# Reshaping a minibinder against a NAC domain protein

Our target was a NAC domain-containing protein from Pentapetalae.

Target sequence: MEDNNGIINDNKSRIPGFRFYPTEEELISFYLHNKLEGEREDLNRVINRVIPLLPIYEFNPWDLPRYSGVACQGDPEQCFFFIARQESEARGGRPSRLTESGYWKATGSPSYVYSSRNKIIGLKRTMVFYNGRAPHGTKTQWKMNEYKAIQGEPTTTPSATISHLPLVCFYNFITNNNYYYLP

Starting minibinder: MFDEFMELYEEMKKSDDPEAVKFFLRQLLRELRETLDSGEVSEEARREIRRFIREVLRALEEVERR

The two are predicted to dock like this:
């Protein structure tokens, strides 16, 4: 049985040792913002190659790194995807986060993401993957952050809106008595 | 060697939105500098990263003149 660590391959980096390592502000204010606007085709050609659109729930989390964008190949800790809003969520229902082997579960309420100027720019929701059938699955070490953009300040702009095209940042790590330090 | 990333980099530099180009170049510069500071790369990789940092700085200066 292959170890999840065997997928990590630093020699596939496009610049030796380089990591695509955006801050939360960069993720929301540049990548997600331009994806949602859709108007800048030149920017979006680049953005789509770095953060691909993927139906992530068609895959178990250990398969996701294979589909990472160009600058993210070989990163042992992170991969990034855009995901489309699900039909159930569009109708006001709860999104389905089921995969073939398990399900993603939120670990609490969403929290605001702030810019360096202390302005609210988005929402973050953290998910953990459980192996098995909901709600009785076994908690794993796979973790995902779902980001949604907020346009306008909720406290100062009457038309503030929350995006419907989330950006996910996905983490993995090995857990047991032999694991080394990973997020 | 890093042809696909360099293709993206060159395409981003051609954008007619100088603020977006500066944003991208500043993110890239930060990430390159953090990689140098990590101590996790070979001396050969360090030389390549430093050379690329100089190129990114020149590109950033050029965009700022627009």
């Amino acid at each position: 049985m292959e170890d999840n660590n065997g997928i990590i391959n630093d020699n596939k980096s496009r610049i030796p040792g380089f990591r695509f390592y955006p801050t939360e502000e960069e993720l929301i204010s540049f990548y997600l913002h331009n994806k949602l606007e859709g108007e800048r085709e030149d920017l979006n050609r680049v953005i789509n190659r770095v953060i691909p659109l993927l139906p992530i729930y068609e895959f178990n989390p250990w398969d996701l790194p294979r589909y990472s964008g160009v600058a993210c190949q070989g990163d042992p800790e992170q991969c990034f995807f855009f995901i489309a809003r699900q039909e159930s969520e569009a109708r006001g229902g709860r999104p389905s986060r089921l995969t073939e082997s398990g399900y993603w579960k939120a670990t609490g309420s969403p929290s605001y993401v702030y810019s360096s100027r202390n302005k609210i720019i988005g929402l973050k929701r953290t998910m953990v993957f459980y192996n098995g059938r909901a709600p009785h699955g076994t908690k794993t070490q796979w973790k995902m952050n779902e980001y949604k953009a907020i346009q306008g300040e909720p406290t100062t702009t009457p038309s503030a809106t929350i995006s419907h095209l989330p950006l996910v940042c996905f983490y993995n790590f090995i857990t047991n008595n032999n694991y080394y330090y990973l997020p | 060697m890093f042809d696909e990333f360099m293709e993206l980099y060159e395409e981003m530099k051609k954008s007619d939105d100088p603020e977006a180009v500066k944003f991208f170049l500043r993110q890239l510069l930060r990430e390159l500098r953090e990689t140098l500071d990590s101590g996790e790369v070979s001396e050969e990789a360090r030389r390549e990263i430093r050379r690329f940092i100089r190129e990114v700085l020149r590109a950033l200066e050029e965009v700022e003149r627009r």

Every structure here was computed, and every change in binding is a model's prediction about the interface, not a measurement.

## 1. E4->Y, E7->T and L32->F

We began on the binder's first helix, where E4 lay against target V70 and E7 grazed target R49, and on its second, where L32 touched target F18. The predicted loss was large, and the model could not place the variant reliably. Two new aromatic rings may have crowded the interface, but we could not single out a swap.

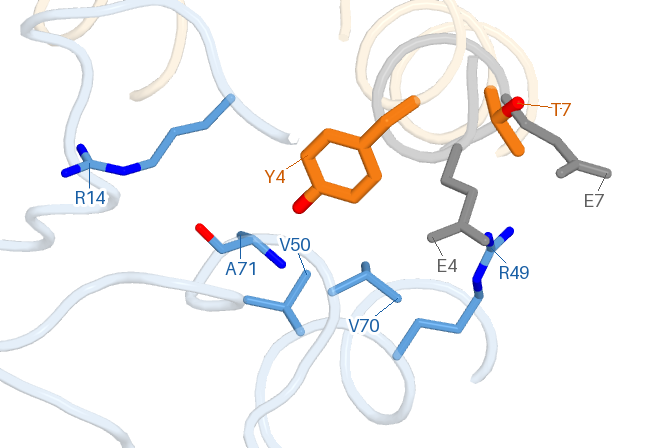
E4->Y and E7->T near target R49, V50, V70 and A71, with old side chains gray, new ones orange and target residues blue. Each close-up shows one of several predicted models, with close polar atoms joined by dashes; the text goes by what most predictions agree on, which may be fewer bonds.

## 2. F5->E, E7->M and L8->Q

Staying on helix 1, this round changed E7 and two hydrophobic residues: F5, against target I15, F18 and A71, and L8, against target V46, R49, V50 and V70. Predicted binding fell sharply, again with no dependable placement. Burying polar groups on such a greasy surface was probably costly.

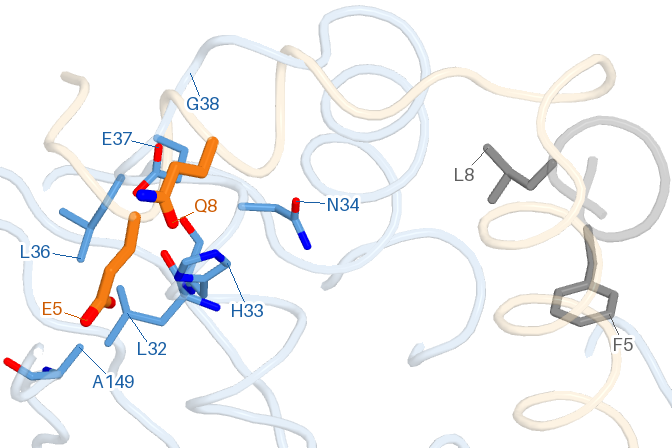
L8->Q and F5->E, laid onto the earlier design's pose, with target L32, H33, N34, L36 and E37.

## 3. S15->T and D37->A

At the end of helix 1, S15 hydrogen-bonded to target D42, while D37 on helix 2 had no lasting partner. Predicted binding improved, and we kept both swaps. T15 nestled against target D42 and L43, and binder D16 traded its salt bridge to target R40 and an awkward charge pairing with D42 for a backbone hydrogen bond to D42. Since A37 stayed off the interface, threonine's extra methyl was the likelier contributor.

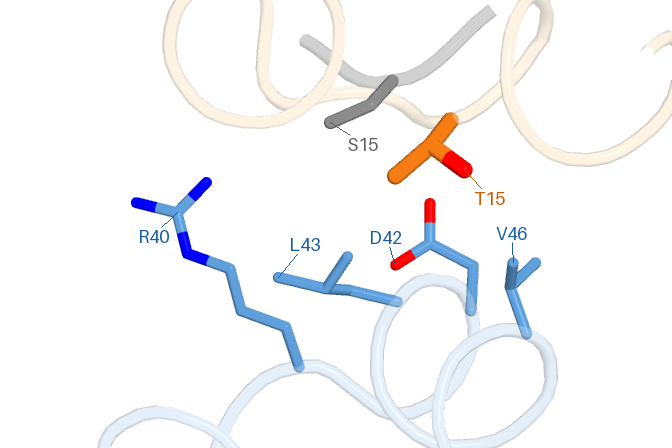
S15->T beside target R40, D42, L43 and V46.

## 4. F52->Y

Over on helix 3, F52 rested on target I15. Adding one hydroxyl made the modelled interaction much weaker. Y52 still touched I15, but binder F5 lost target A71 and binder T15 lost target L43, while other contacts formed. These shifts did not readily explain so large a drop.

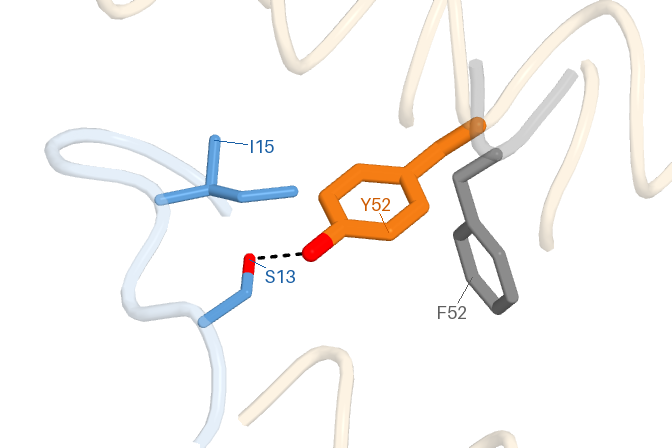
F52->Y beside target S13 and I15.

## 5. M1->G, E31->Q and F52->Y

Now tyrosine came with two companions. Binder M1 had only brushed target S13, and E31, on helix 2, lay across target F18, F20 and Y21, hydrogen-bonding to the Y21 backbone. The result was a predicted gain, and this became the best design so far.

G1 made a backbone-to-backbone hydrogen bond with target A71, Q31 added a bond to the target's R19 backbone, and Y52 bonded to target R14. An amide can donate hydrogen bonds where a carboxylate only accepts, which plausibly suited this loop. Given round 4, the gain evidently depended on G1, Q31 or both.

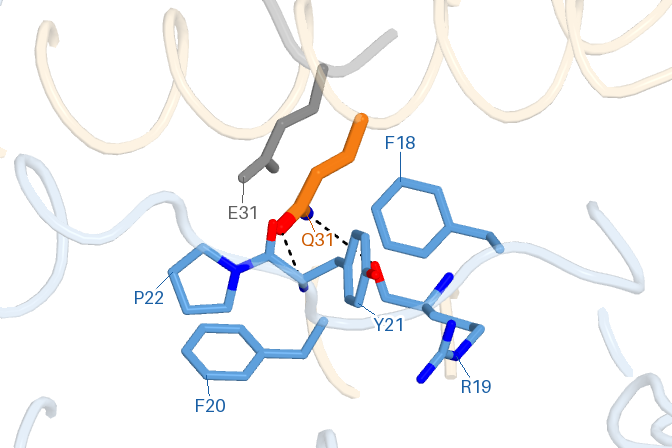
E31->Q along target F18, R19, F20, Y21 and P22.

## 6. T15->D, Q31->Y and T35->M

Binder T15 sat by target R40 and D42, Q31 held the R19 and Y21 backbone, and T35, on helix 2, skimmed target I15 through F18. Swapping all three brought a large predicted loss and left the binder's position uncertain. Aspartate may have repelled D42, and tyrosine could hardly copy the amide's bonds.

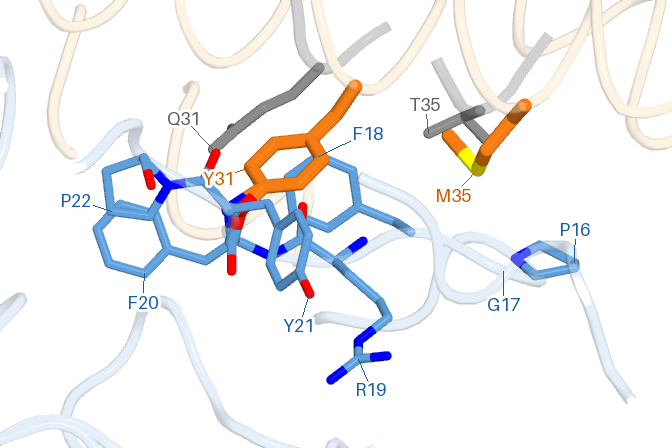
Q31->Y and T35->M beside the target loop from P16 to P22.

## 7. R30->S

From helix 2, R30 formed a salt bridge with target E26, touched T23 and hydrogen-bonded to the Y21 backbone. With serine, predicted binding was reduced, and we kept arginine. S30 held on to nothing, presumably because it lacked both the reach and the charge.

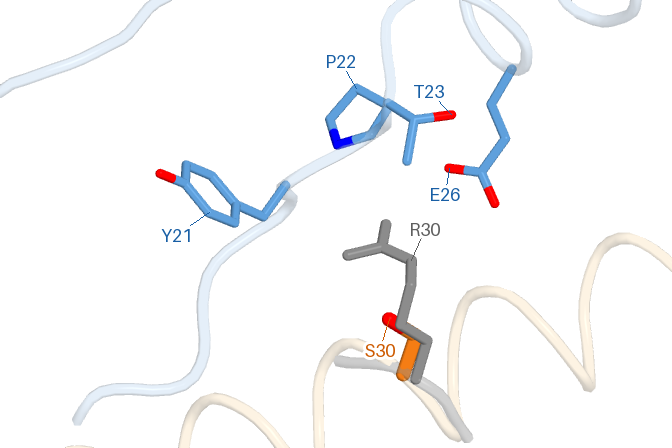
R30->S near target Y21, P22, T23 and E26.

## 8. A20->W

Early in helix 2, little A20 tucked against target F30 and L43. What did tryptophan do? It weakened the modelled interaction greatly. W20 kept F30 but lost L43, and binder F24 and Q31 each lost a contact too. The bulky ring probably propped the helix away.

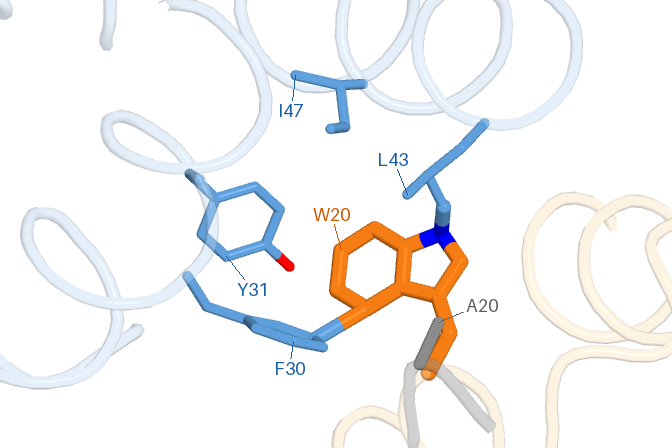
A20->W among target F30, Y31, L43 and I47.

## 9. E4->L and E48->Y

Binder E4 touched target V70, and E48, on helix 3, just reached target R14. This pair gave a steep predicted loss. L4 added target A71 and Y48 found target I15, but binder G1 lost its bond to A71 and binder F2 lost I15. The new contacts seemed to displace more useful ones.

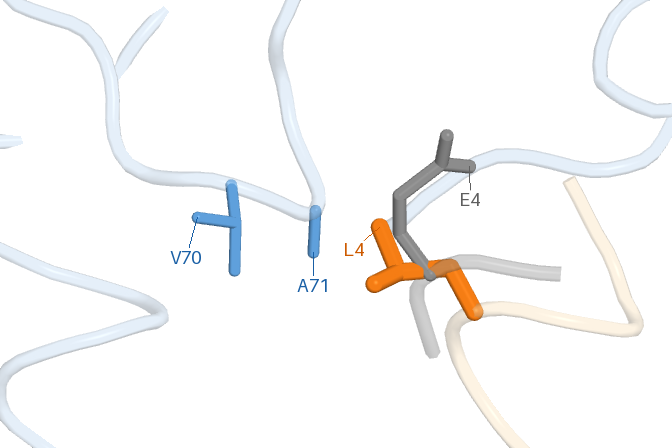
E4->L beside target V70 and A71.

## 10. D3->E

Near the start of helix 1, D3 formed a salt bridge with target R14. Lengthening it left predicted binding essentially unchanged, so D3 stayed. E3 made the same bridge, suggesting that either acid could reach.

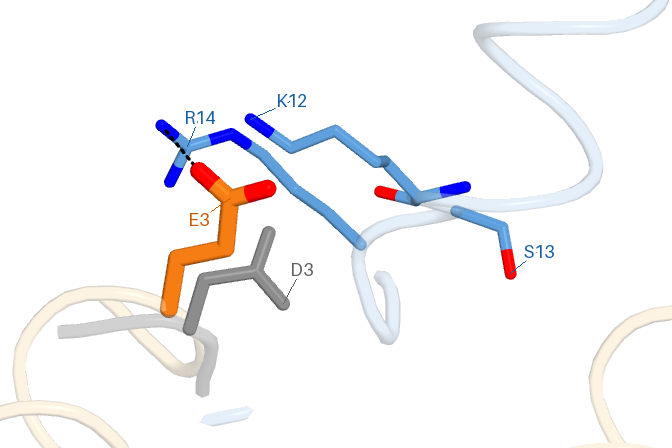
D3->E near target K12, S13 and R14.

## 11. K22->I, I49->A and Y52->Q

K22, on helix 2, had no regular target partner. On helix 3, I49 and Y52 both touched target I15, and Y52 also bonded to target R14. The modelled interaction held about level, and we did not adopt these swaps. A49 and Q52 still met I15, joined by binder E48, though the R14 bond vanished. This edge apparently tolerated smaller side chains.

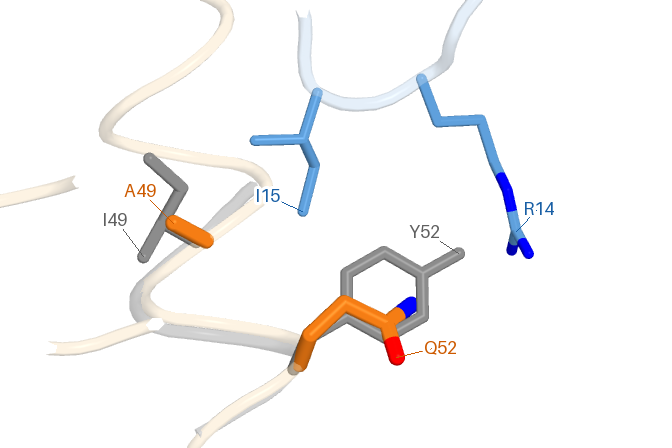
Y52->Q and I49->A beside target R14 and I15.

## 12. E40->A and E48->V

E40, in a binder loop, had a backbone hydrogen bond to target N4, and E48 hovered near target R14. Removing both acids produced a predicted loss. Neither replacement kept steady contact, and binder F24 left target Y31. Weaker attraction to R14 may have contributed, though the contacts offered little explanation.

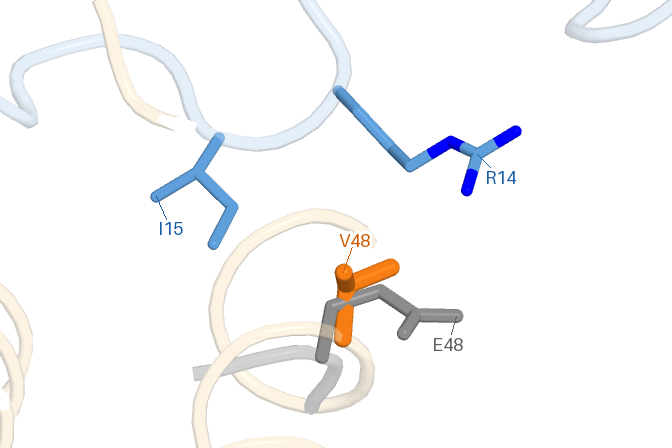
E48->V near target R14 and I15.

## 13. F23->V

On helix 2, F23 spread across target E26, F30 and Y31. Trimming it to valine strengthened the modelled interaction, giving a new best design so far. V23 touched only F30, but binder T15 and D17 now reached target L43, and binder F24 reached V46. A few contacts went, including Q31's bonds to the target backbone, yet the smaller side chain seemed to let its neighbors settle closer.

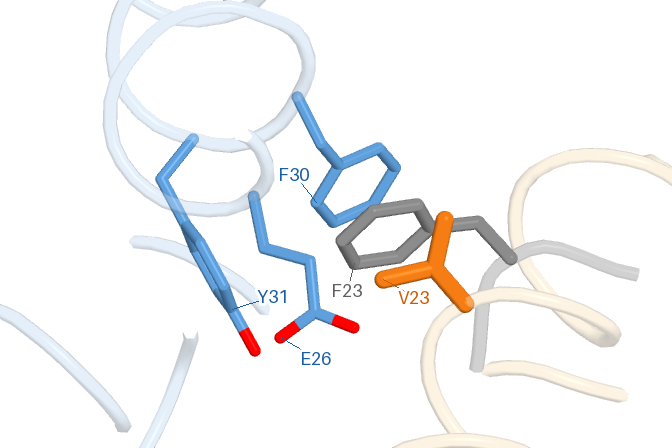
F23->V beside target E26, F30 and Y31.

## 14. V23->F and Q31->E

Next came two reversions, at V23, against target F30, and Q31, against target F18, R19 and Y21. Predicted binding was greatly reduced. F23 regained target E26 and E31 bonded to the Y21 backbone, but binder D17 lost target L43 and binder F24 lost Y31 and V46. The drop exceeded the gain in round 13, hinting that the charge at position 31 also hurt.

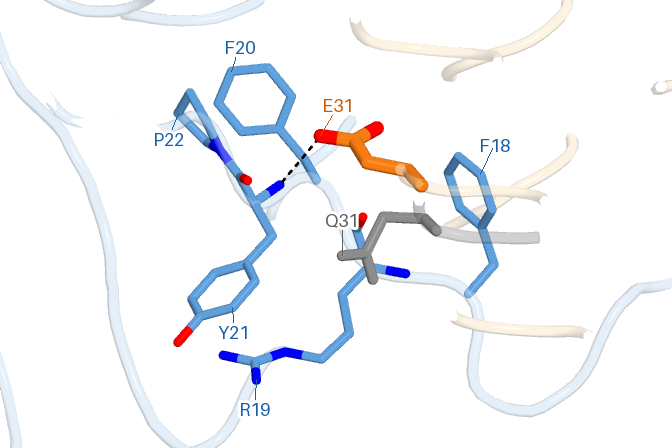
Q31->E along target F18, R19, F20, Y21 and P22.

## 15. L28->M

In the middle of helix 2, L28 leaned on target F18. Methionine made no appreciable difference to predicted binding, and leucine remained. M28 met the same ring, as we might expect from a similarly sized hydrophobic chain.

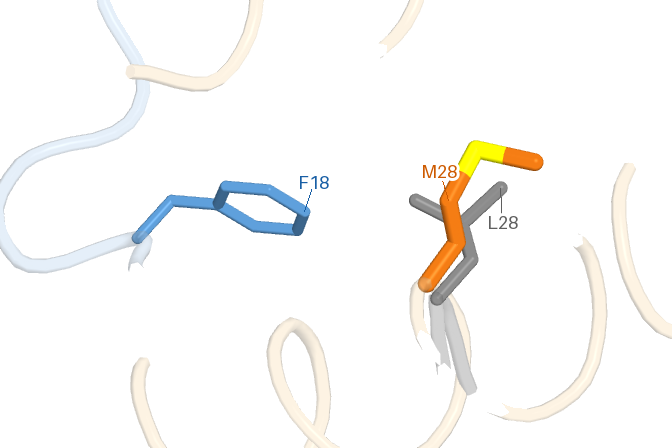
L28->M against target F18.

## 16. Q27->H, L28->Y and Q31->Y

Along helix 2, Q27 hydrogen-bonded to target E26 and Y31, L28 touched target F18, and Q31 lay along the same target loop. Installing three rings caused a large predicted loss. H27 kept both bonds and the tyrosines reached target G17, but the binder shifted, pulling its G1 off A71 and its F2 off I15 and F18. Together, the rings were probably too bulky.

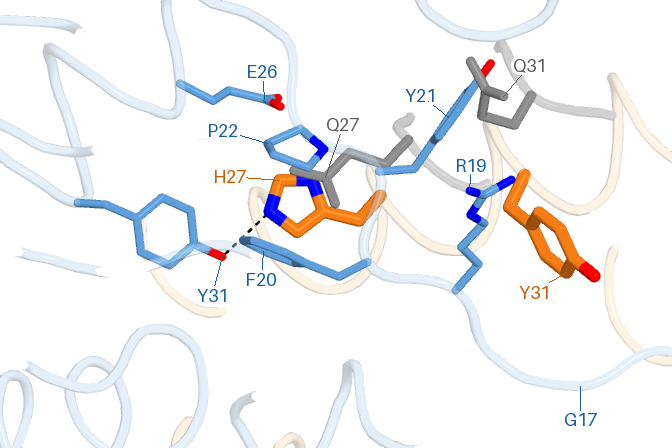
Q27->H and Q31->Y near target G17, R19, F20, Y21, E26 and Y31.

## 17. F5->Y and E11->R

Back on helix 1, F5 sat among target F18, F20 and A71, while E11 lightly touched target V46 and R49. The modelled interaction became far weaker, with no trustworthy binding position. A buried hydroxyl, repulsion from R49, or both could have been responsible.

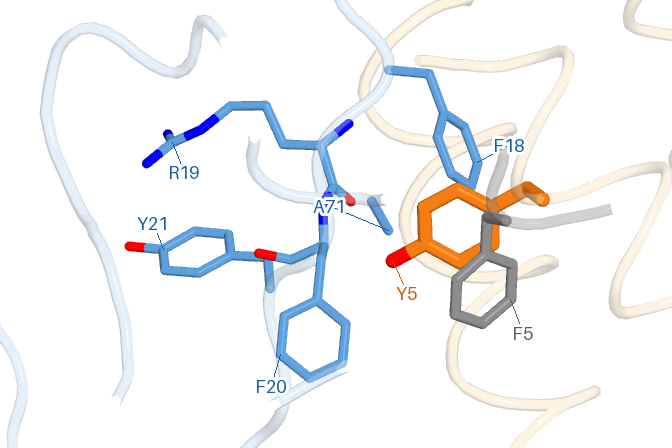
F5->Y, laid onto the earlier design's pose, with target F18, R19, F20, Y21 and A71.

## 18. E7->D, E11->K and I49->L

Binder E7 and E11 both skirted target R49, and I49, on helix 3, touched target I15. Predicted binding dropped heavily. D7 and L49 kept similar contacts, but K11 grazed only target V46, and binder F5, T15 and D17 each lost a hydrophobic partner. As in round 17, a positive charge near R49 was a suspect, though never tested alone.

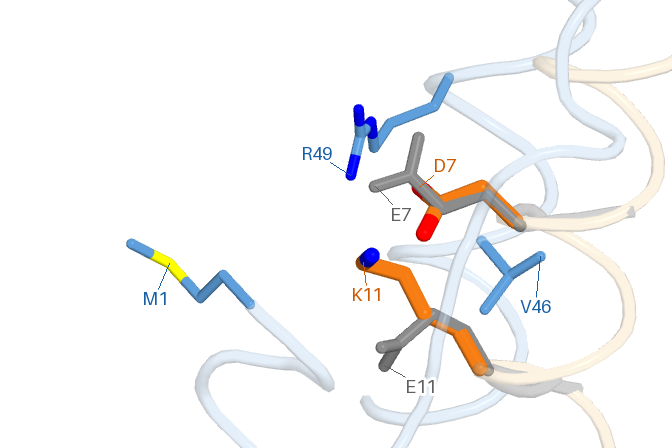
E11->K and E7->D near target M1, V46 and R49.

## What this target wants

The best design overall came from round 13. It carried M1->G, S15->T, F23->V, E31->Q, D37->A and F52->Y, with a confidently modelled interface and a large predicted gain over the start.

Final minibinder: GFDEFMELYEEMKKTDDPEAVKVFLRQLLRQLRETLASGEVSEEARREIRRYIREVLRALEEVERR

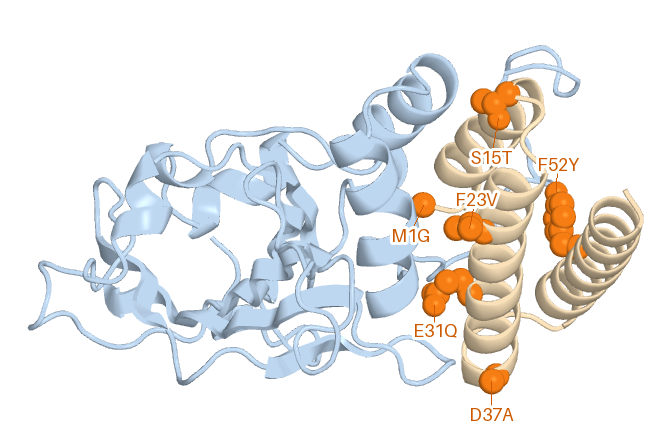
The final complex, with the target pale blue, the binder pale orange and side chains that differ from the start as orange spheres.

The predictions favor a hydrophobic center: binder F2, F5, L28 and L32 around target F18, and binder L8, M12 and F24 around target V46. Methionine serves equally well at binder position 28. Against target F30 they favor small side chains, A20 and V23, and beside target L43, probably threonine at binder position 15.

Around that center, they favor binder R30 reaching target E26, with binder Q27 hydrogen-bonding nearby and a neutral Q31 along the target's F18–Y21 loop. The best design also has G1 bonded to the target's A71 backbone and an acid at position 3 facing target R14.

They disfavor bulky rings at binder positions 20 and 23. Less certainly, because those swaps came in groups, they argue against polar groups at 5 and 8, a positive charge at 11, tyrosine at 31 and removing the acid at 48.